Q: What is the target, and where does the binder sit on it?

A: It is a cyclic nucleotide-binding domain-containing protein from Hyphomicrobiales. The site is a largely hydrophobic surface formed by helices and strands, with charged residues around its edge. All structures and binding outcomes here are computed predictions, not experimental measurements.

Q: Here is the target sequence: MTIEKCINEYDASEMIFEEGSTGRELFVVLDGKVDIVKNSGADRTVIVTLGKGEFFGEMAVIDGSARSASAVAAIAGTRVMRINHARFVYLVSQQPAFALMIMDALSKRLRASNAVNFRTAAP

And here is the starting design, a 73-residue minibinder: SPEMDKIPFVIYVAMFQKGRGSEEILDKLYEKVKEHGKDPEDKKLLTELYEKVKNGEELSSEDMSLLIKVLDQ

Predicted structure:
Amino acid sequence: MTIEKCINEYDASEMIFEEGSTGRELFVVLDGKVDIVKNSGADRTVIVTLGKGEFFGEMAVIDGSARSASAVAAIAGTRVMRINHARFVYLVSQQPAFALMIMDALSKRLRASNAVNFRTAAP
Amino acid sequence: SPEMDKIPFVIYVAMFQKGRGSEEILDKLYEKVKEHGKDPEDKKLLTELYEKVKNGEELSSEDMSLLIKVLDQ
């Protein structure tokens, strides 16, 4: 299997996956930008924009849940690497540092979310 | 298999350019893939791209395409 077979390229506004779908792949942004959005129809809220070296879709791979948001390519030429569940388990088993990178990124996202909630939370 | 070593390296290169991970692990992953090169020109290009990453230089989209192409040989 080639690395290129694991890479998808998208045009701007192209859907990578839809909120509520049952896909089990994690994605790593190799180039471009990906918007994580709620309500992929006419009423759309961008939660975060991810760039090179960032990942998304990890919850479905880790716990098997449905996609909690949509992922949409924000700019043309966006490339992502797809990592299915079996490959994710294999990567973690062979390179625990891969799991530590994921955990570190999730910890930073959690801290950023707490900082925003703290600022905007009513007493 | 050799494919299973190359995918972690490509992922780590992308994450390392974002300022994540460690040089030690980047080097370890590179050591696994550097022996999989097919011919001298591909090995030279791989080494040059790796050195750009180590030096903190961002790989362009073209550099990333070349990296993937070399590793798929």

How do they meet?

A: The binder's first helix lies against target residues including Val28, Met81, Leu91, Phe98 and Met101. Its fourth helix covers target Ile3, Ile7 and Leu30, while its second helix and loops add further contacts.

Q: In the first trial, is binding lost with the binder mutation p.Met15Tyr?

A: No, predicted binding improves, and the mutation is kept. In the first helix, Met15 touches target Val28, Gly53 and Met101. Tyrosine gives up Val28 but adds a hydrogen bond to target Asp104, so a ring with a polar tip may suit this border between nonpolar and charged surface. Elsewhere, binder Met4 gains packing and binder Lys18 loses its salt bridge to target Glu54.

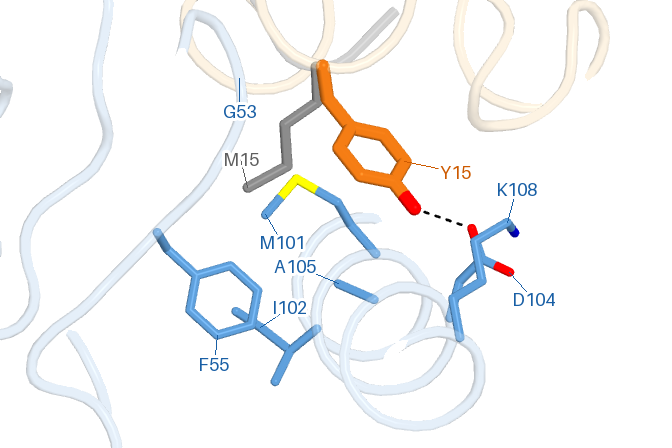
The p.Met15Tyr mutation, with the old side chain gray, the new one orange, and target residues including Gly53, Met101 and Asp104 blue. Only one of the repeated predictions is pictured each time, with dashes for its possible hydrogen bonds; the discussion ignores those that don't recur across predictions.

Q: If the best design so far acquires p.Ile11Leu, which way does binding move?

A: Probably nowhere; the prediction stays flat, and Ile11 remains. Both side chains reach from the first helix to target Val28, Met81, Phe98 and Met101, suggesting that this hydrophobic patch accepts either branching pattern.

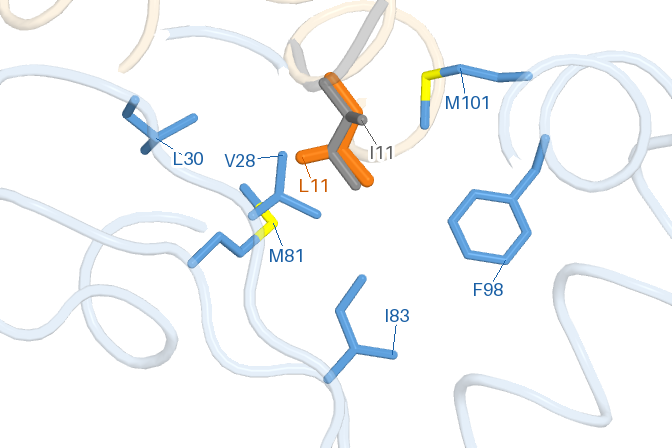
The p.Ile11Leu mutation among target Val28, Met81, Phe98 and Met101.

Q: Can you tell me whether p.Val10Trp improves or worsens binding?

A: It greatly worsens predicted binding and is dropped. Val10, in the first helix, rests against target Met81. The tryptophan variant cannot be placed reliably on the target, so its contacts are unknown, but the large ring may simply not fit.

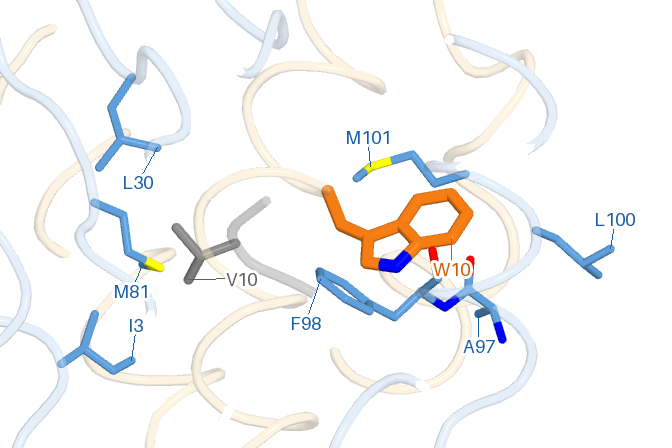
The p.Val10Trp variant laid onto the earlier design's pose, near target Leu30, Met81 and Phe98.

Q: Do p.Glu3Ala and p.Ile7Met together help or hurt?

A: They hurt badly in the prediction, and neither is kept. In the first helix, Glu3 forms a salt bridge with target Arg87, and Ile7 lies against target Met81 and Arg87. The variant has no trustworthy bound arrangement, and the blame cannot be divided between the mutations.

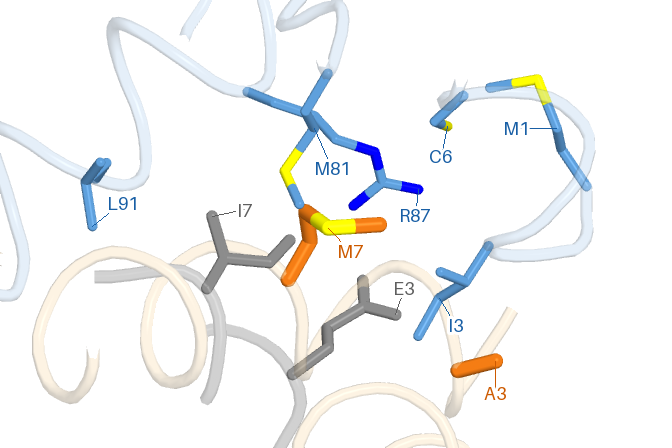
The p.Glu3Ala and p.Ile7Met mutations near target Ile3, Met81 and Arg87.

Q: How would you sort p.Pro8Phe: stronger binder, weaker binder, or no change?

A: A stronger binder, as modelled, and it is carried forward. Binder Pro8 contacts target Leu91 and Gln95; phenylalanine keeps both and reaches target Ala97 and Phe98. The ring probably fills this mostly nonpolar patch better, and removing proline may also steady the first helix. Binder Arg20 meanwhile gains a salt bridge to target Asp104.

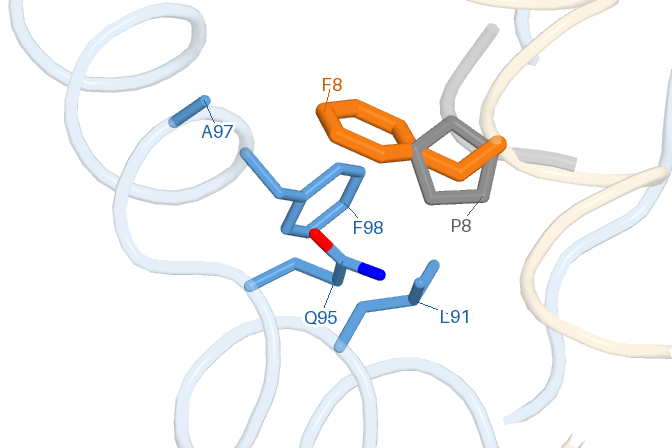
The p.Pro8Phe mutation beside target Leu91, Gln95, Ala97 and Phe98.

Q: Would p.Ile68Phe hurt the binder's grip?

A: No, binding is expected to hold steady, and Ile68 stays. This fourth-helix position keeps target Ile3 and Ile7 and trades target Glu4 for Leu30. Binder Met64 and Leu71 lose their packing, so the ring may just take over its neighbors' work.

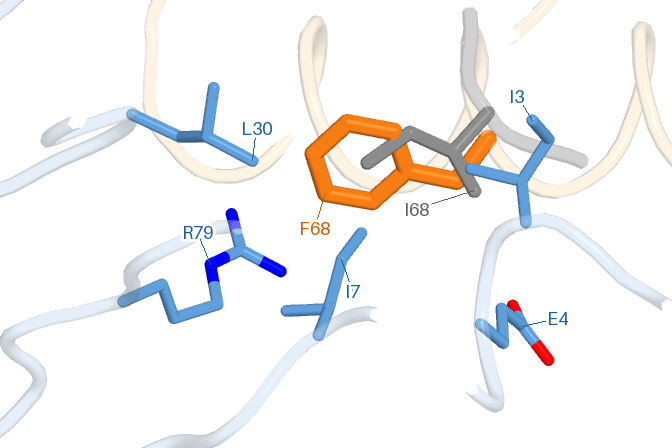
The p.Ile68Phe mutation with target Ile3, Glu4, Ile7 and Leu30.

Q: Is binding lost with p.Leu71Val?

A: No, it is predicted to be preserved, though Leu71 is retained. Leucine in the fourth helix leans on target Ile3, which the shorter valine only grazes. That contact seems to contribute little.

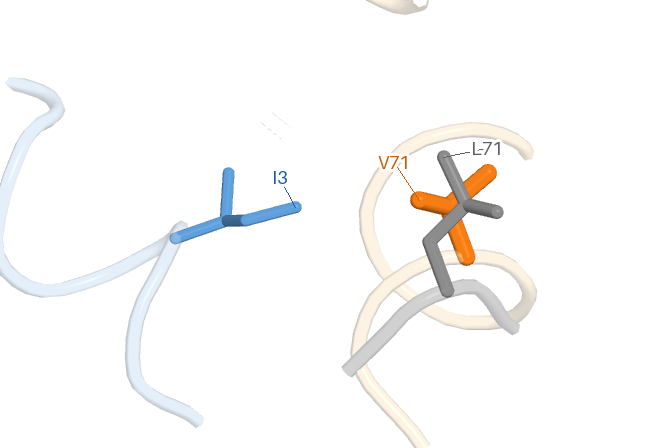
The p.Leu71Val mutation next to target Ile3.

Q: Suppose the best design so far acquires p.Met64Asn. Where does binding go?

A: Probably nowhere; computed binding is level, so Met64 stays. In the fourth helix, methionine's packing against target Leu30 gives way to hydrogen bonds with that residue's backbone and with target Asp31. The polar contacts may roughly repay the lost hydrophobic one.

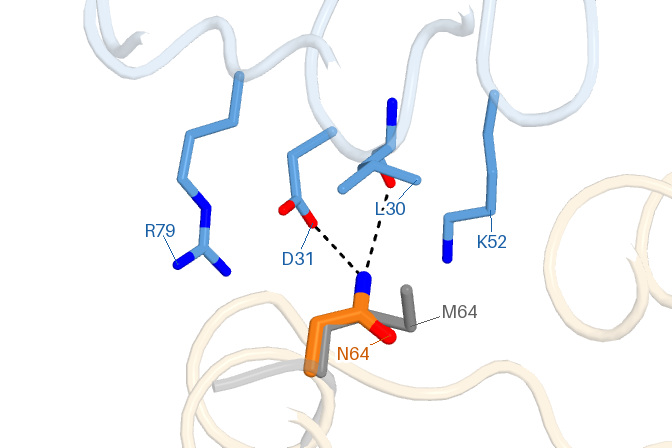
The p.Met64Asn mutation near target Leu30 and Asp31.

Q: Does p.Ala14Val improve or worsen binding?

A: Neither; it looks neutral in the prediction and is not adopted. Ala14, in the first helix, only brushes target Val29, Leu30, Lys52 and Gly53. Valine settles against all but Val29, yet binder Gln17 and Met64 lose packing, perhaps cancelling the gain.

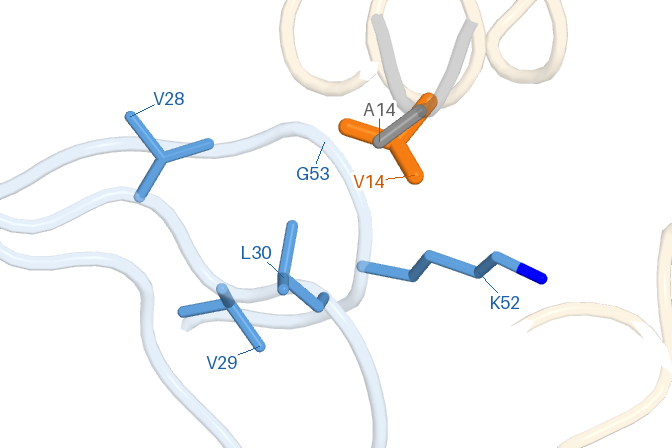
The p.Ala14Val mutation facing target Leu30, Lys52 and Gly53.

Q: Does p.Met64Trp help or hurt?

A: Neither, as modelled, so methionine remains. Tryptophan extends the contact from target Leu30 to Asp31 and Arg79, but among other shifts, binder Leu59 loses its backbone hydrogen bond to target Lys52. There appears to be room for bulk here without a reward for it.

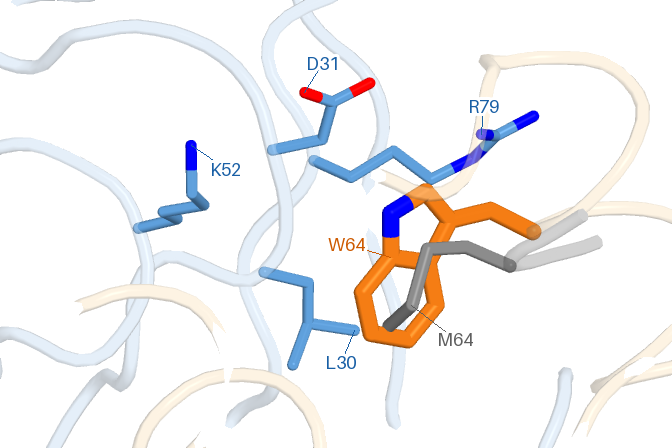
The p.Met64Trp mutation with target Leu30, Asp31, Lys52 and Arg79.

Q: Which bin does p.Ala14Asn belong in: stronger, weaker, or unchanged?

A: Weaker, by prediction, and it is discarded. Asparagine presses on target Lys52 and Gly53, which alanine only skims, while binder Lys6, Val10 and Gln17 lose packing. Since valine is tolerated, size alone is an unlikely cause. The cost may come from enclosing a polar amide without a hydrogen-bond partner on the target.

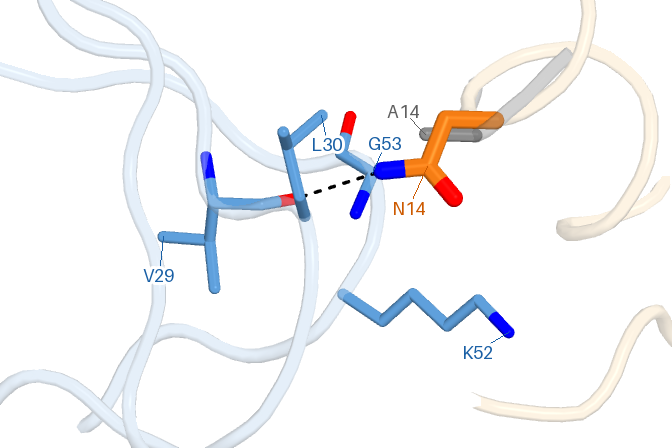
The p.Ala14Asn mutation beside target Val29, Leu30, Lys52 and Gly53.

Q: Would p.Asp72Gly loosen the binder's hold?

A: No, predicted binding holds steady, and Asp72 stays. At the end of the fourth helix, aspartate hydrogen-bonds to the backbone of target Ile3 and Glu4, but also sits near that glutamate's negative charge. Glycine hardly reaches target Ile3, and losing the bonds and the repulsion together may even out.

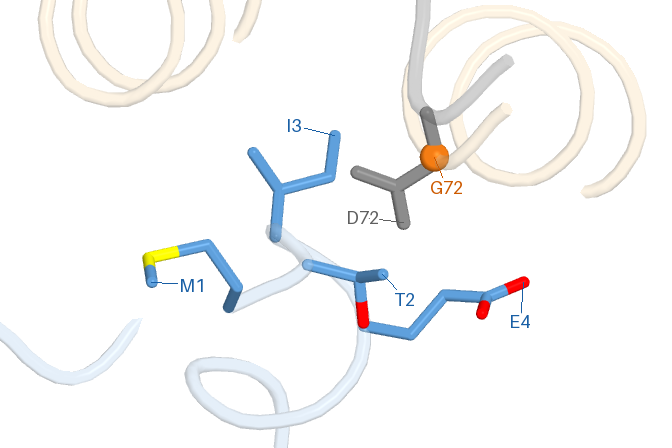
The p.Asp72Gly mutation near target Thr2, Ile3 and Glu4.

Q: Is binding lost with p.Ser60Gln?

A: No, the prediction has it preserved, and serine is retained. Binder Ser60 sits in a loop at the fringe of target Asp31, and glutamine finds no lasting partner, so there seems little to gain or lose.

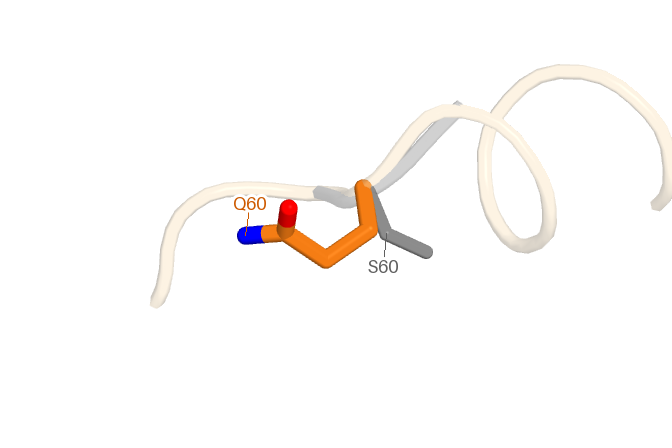
The p.Ser60Gln mutation, with no target residue close enough to be drawn.

Q: If p.Arg20Lys enters the best design so far, which direction does binding take?

A: It most likely stays flat, as computed, so Arg20 remains. This loop arginine pairs with target Asp104 while lying against the like-charged target Lys108. Lysine pairs with target Glu54 instead, apparently an even exchange of salt bridges.

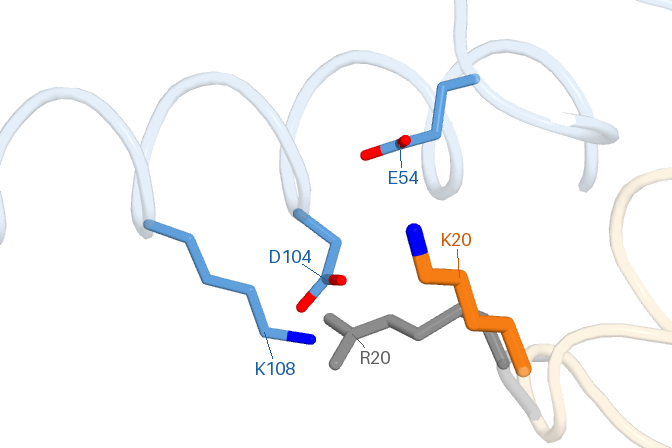
The p.Arg20Lys mutation with target Glu54, Asp104 and Lys108.

Q: Can you tell me whether p.Ser60Asp with p.Met64Tyr improves or worsens binding?

A: The pair worsens predicted binding and is left behind. Aspartate loses serine's faint contact with target Asp31, and tyrosine only grazes target Leu30, Lys52 and Arg79, where methionine rests on Leu30. Poorer packing or a negative charge near target Asp31 could be responsible, but neither mutation is tried alone.

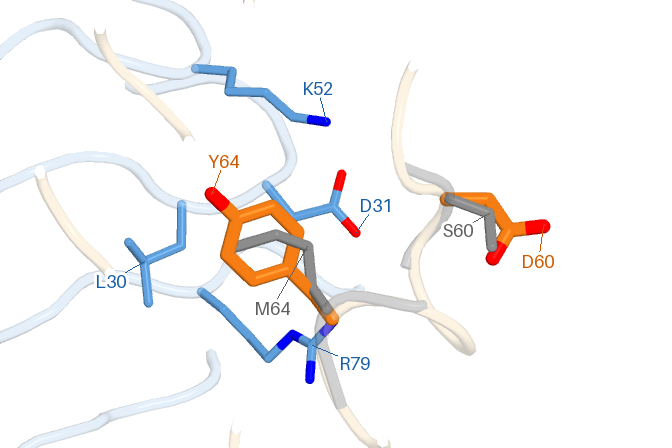
The p.Ser60Asp and p.Met64Tyr mutations with target Leu30, Asp31, Lys52 and Arg79.

Q: Does combining p.Glu3Phe and p.Ser61Lys help or hurt?

A: It helps predicted binding, and both are kept. In the first helix, Phe3 replaces a salt bridge to target Arg87 with packing against target Met1, Thr2, Ile3 and Arg87. In the fourth, Lys61 gives up serine's hydrogen bond to target Asp31 but gains a salt bridge to target Glu9 and a hydrogen bond to the backbone of target Gly77. It lies along target Asp31 and Arg79, keeping a backbone hydrogen bond to the latter despite their like charges. Either mutation, or both, could supply the gain.

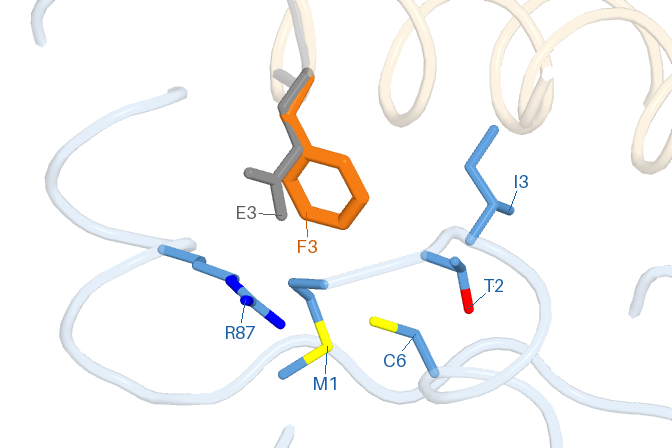
The p.Glu3Phe mutation among target Met1, Thr2, Ile3 and Arg87.

Q: How would you sort p.Ser1Asp with p.Arg20Gly: stronger, weaker, or no change?

A: No predicted change, and neither is adopted. The binder's first residue bonds to target Tyr90 through its backbone with either side chain. Binder Arg20 now touches target Gly53 and hydrogen-bonds to the backbone of target Lys52. Glycine loses both contacts, suggesting they are dispensable.

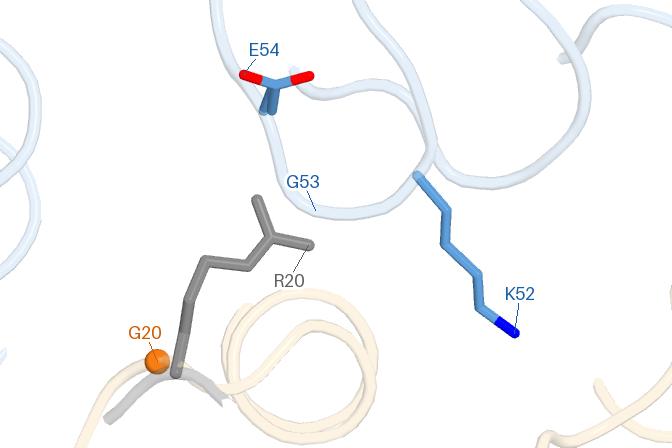
The p.Arg20Gly mutation near target Lys52, Gly53 and Glu54.

Q: Would p.Val10Leu hurt the grip on the target?

A: No, binding is expected to hold, and Val10 stays. Both residues contact target Leu30 and Met81. Given the tryptophan result, this position seems to allow a little more bulk, but not a large ring.

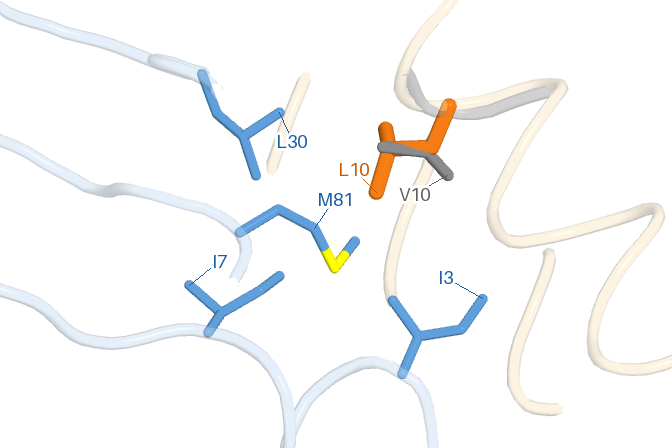
The p.Val10Leu mutation beside target Leu30 and Met81.

Q: Is binding lost with p.Ile25Thr?

A: No, modelled binding is preserved, and Ile25 remains. Either side chain reaches from the second helix to target Ala97, so the smaller, more polar threonine seems sufficient. Binder Glu58 loses its salt bridge to target Lys52 without evident cost.

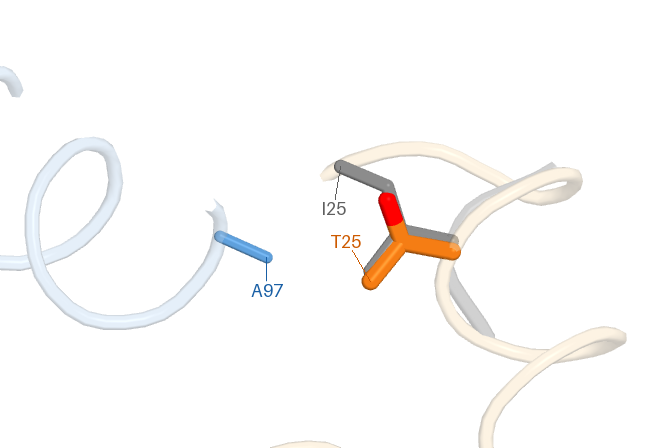
The p.Ile25Thr mutation next to target Ala97.

Q: Which design is best overall?

A: The one carrying p.Glu3Phe, p.Pro8Phe, p.Met15Tyr and p.Ser61Lys. Its predicted binding is far better than the starting design's, and its interface is modelled with confidence.

Its sequence is: SPFMDKIFFVIYVAYFQKGRGSEEILDKLYEKVKEHGKDPEDKKLLTELYEKVKNGEELSKEDMSLLIKVLDQ

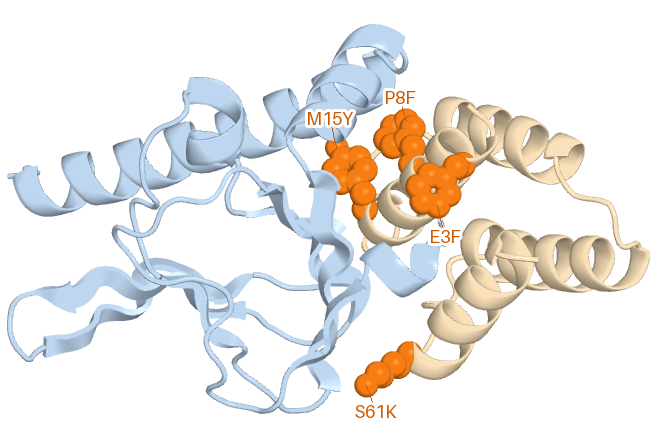
The whole final complex, with the target pale blue, the binder pale orange, and side chains that differ from the start as orange spheres.

Q: What does this target want from a binder?

A: The predictions favor a first helix with an aliphatic center and aromatic residues around it. Binder Ile7, Val10 and Ile11 gather around target Met81, with leucine acceptable at 10 or 11. Phenylalanine at binder position 8 covers target Leu91 and Phe98, and tyrosine at 15 links target Met101 and Asp104. Phenylalanine at 3, against the target's amino terminus, and lysine at 61, reaching target Glu9, are favored as a pair.

Binder positions 20, 25, 68, 71 and 72 tolerate the replacements tried, and 64 accepts asparagine or tryptophan, so extra contacts alone do not ensure a predicted gain. The predictions favor keeping position 14 small and nonpolar, and avoiding asparagine there, tryptophan at 10, and the combinations of p.Glu3Ala with p.Ile7Met and p.Ser60Asp with p.Met64Tyr.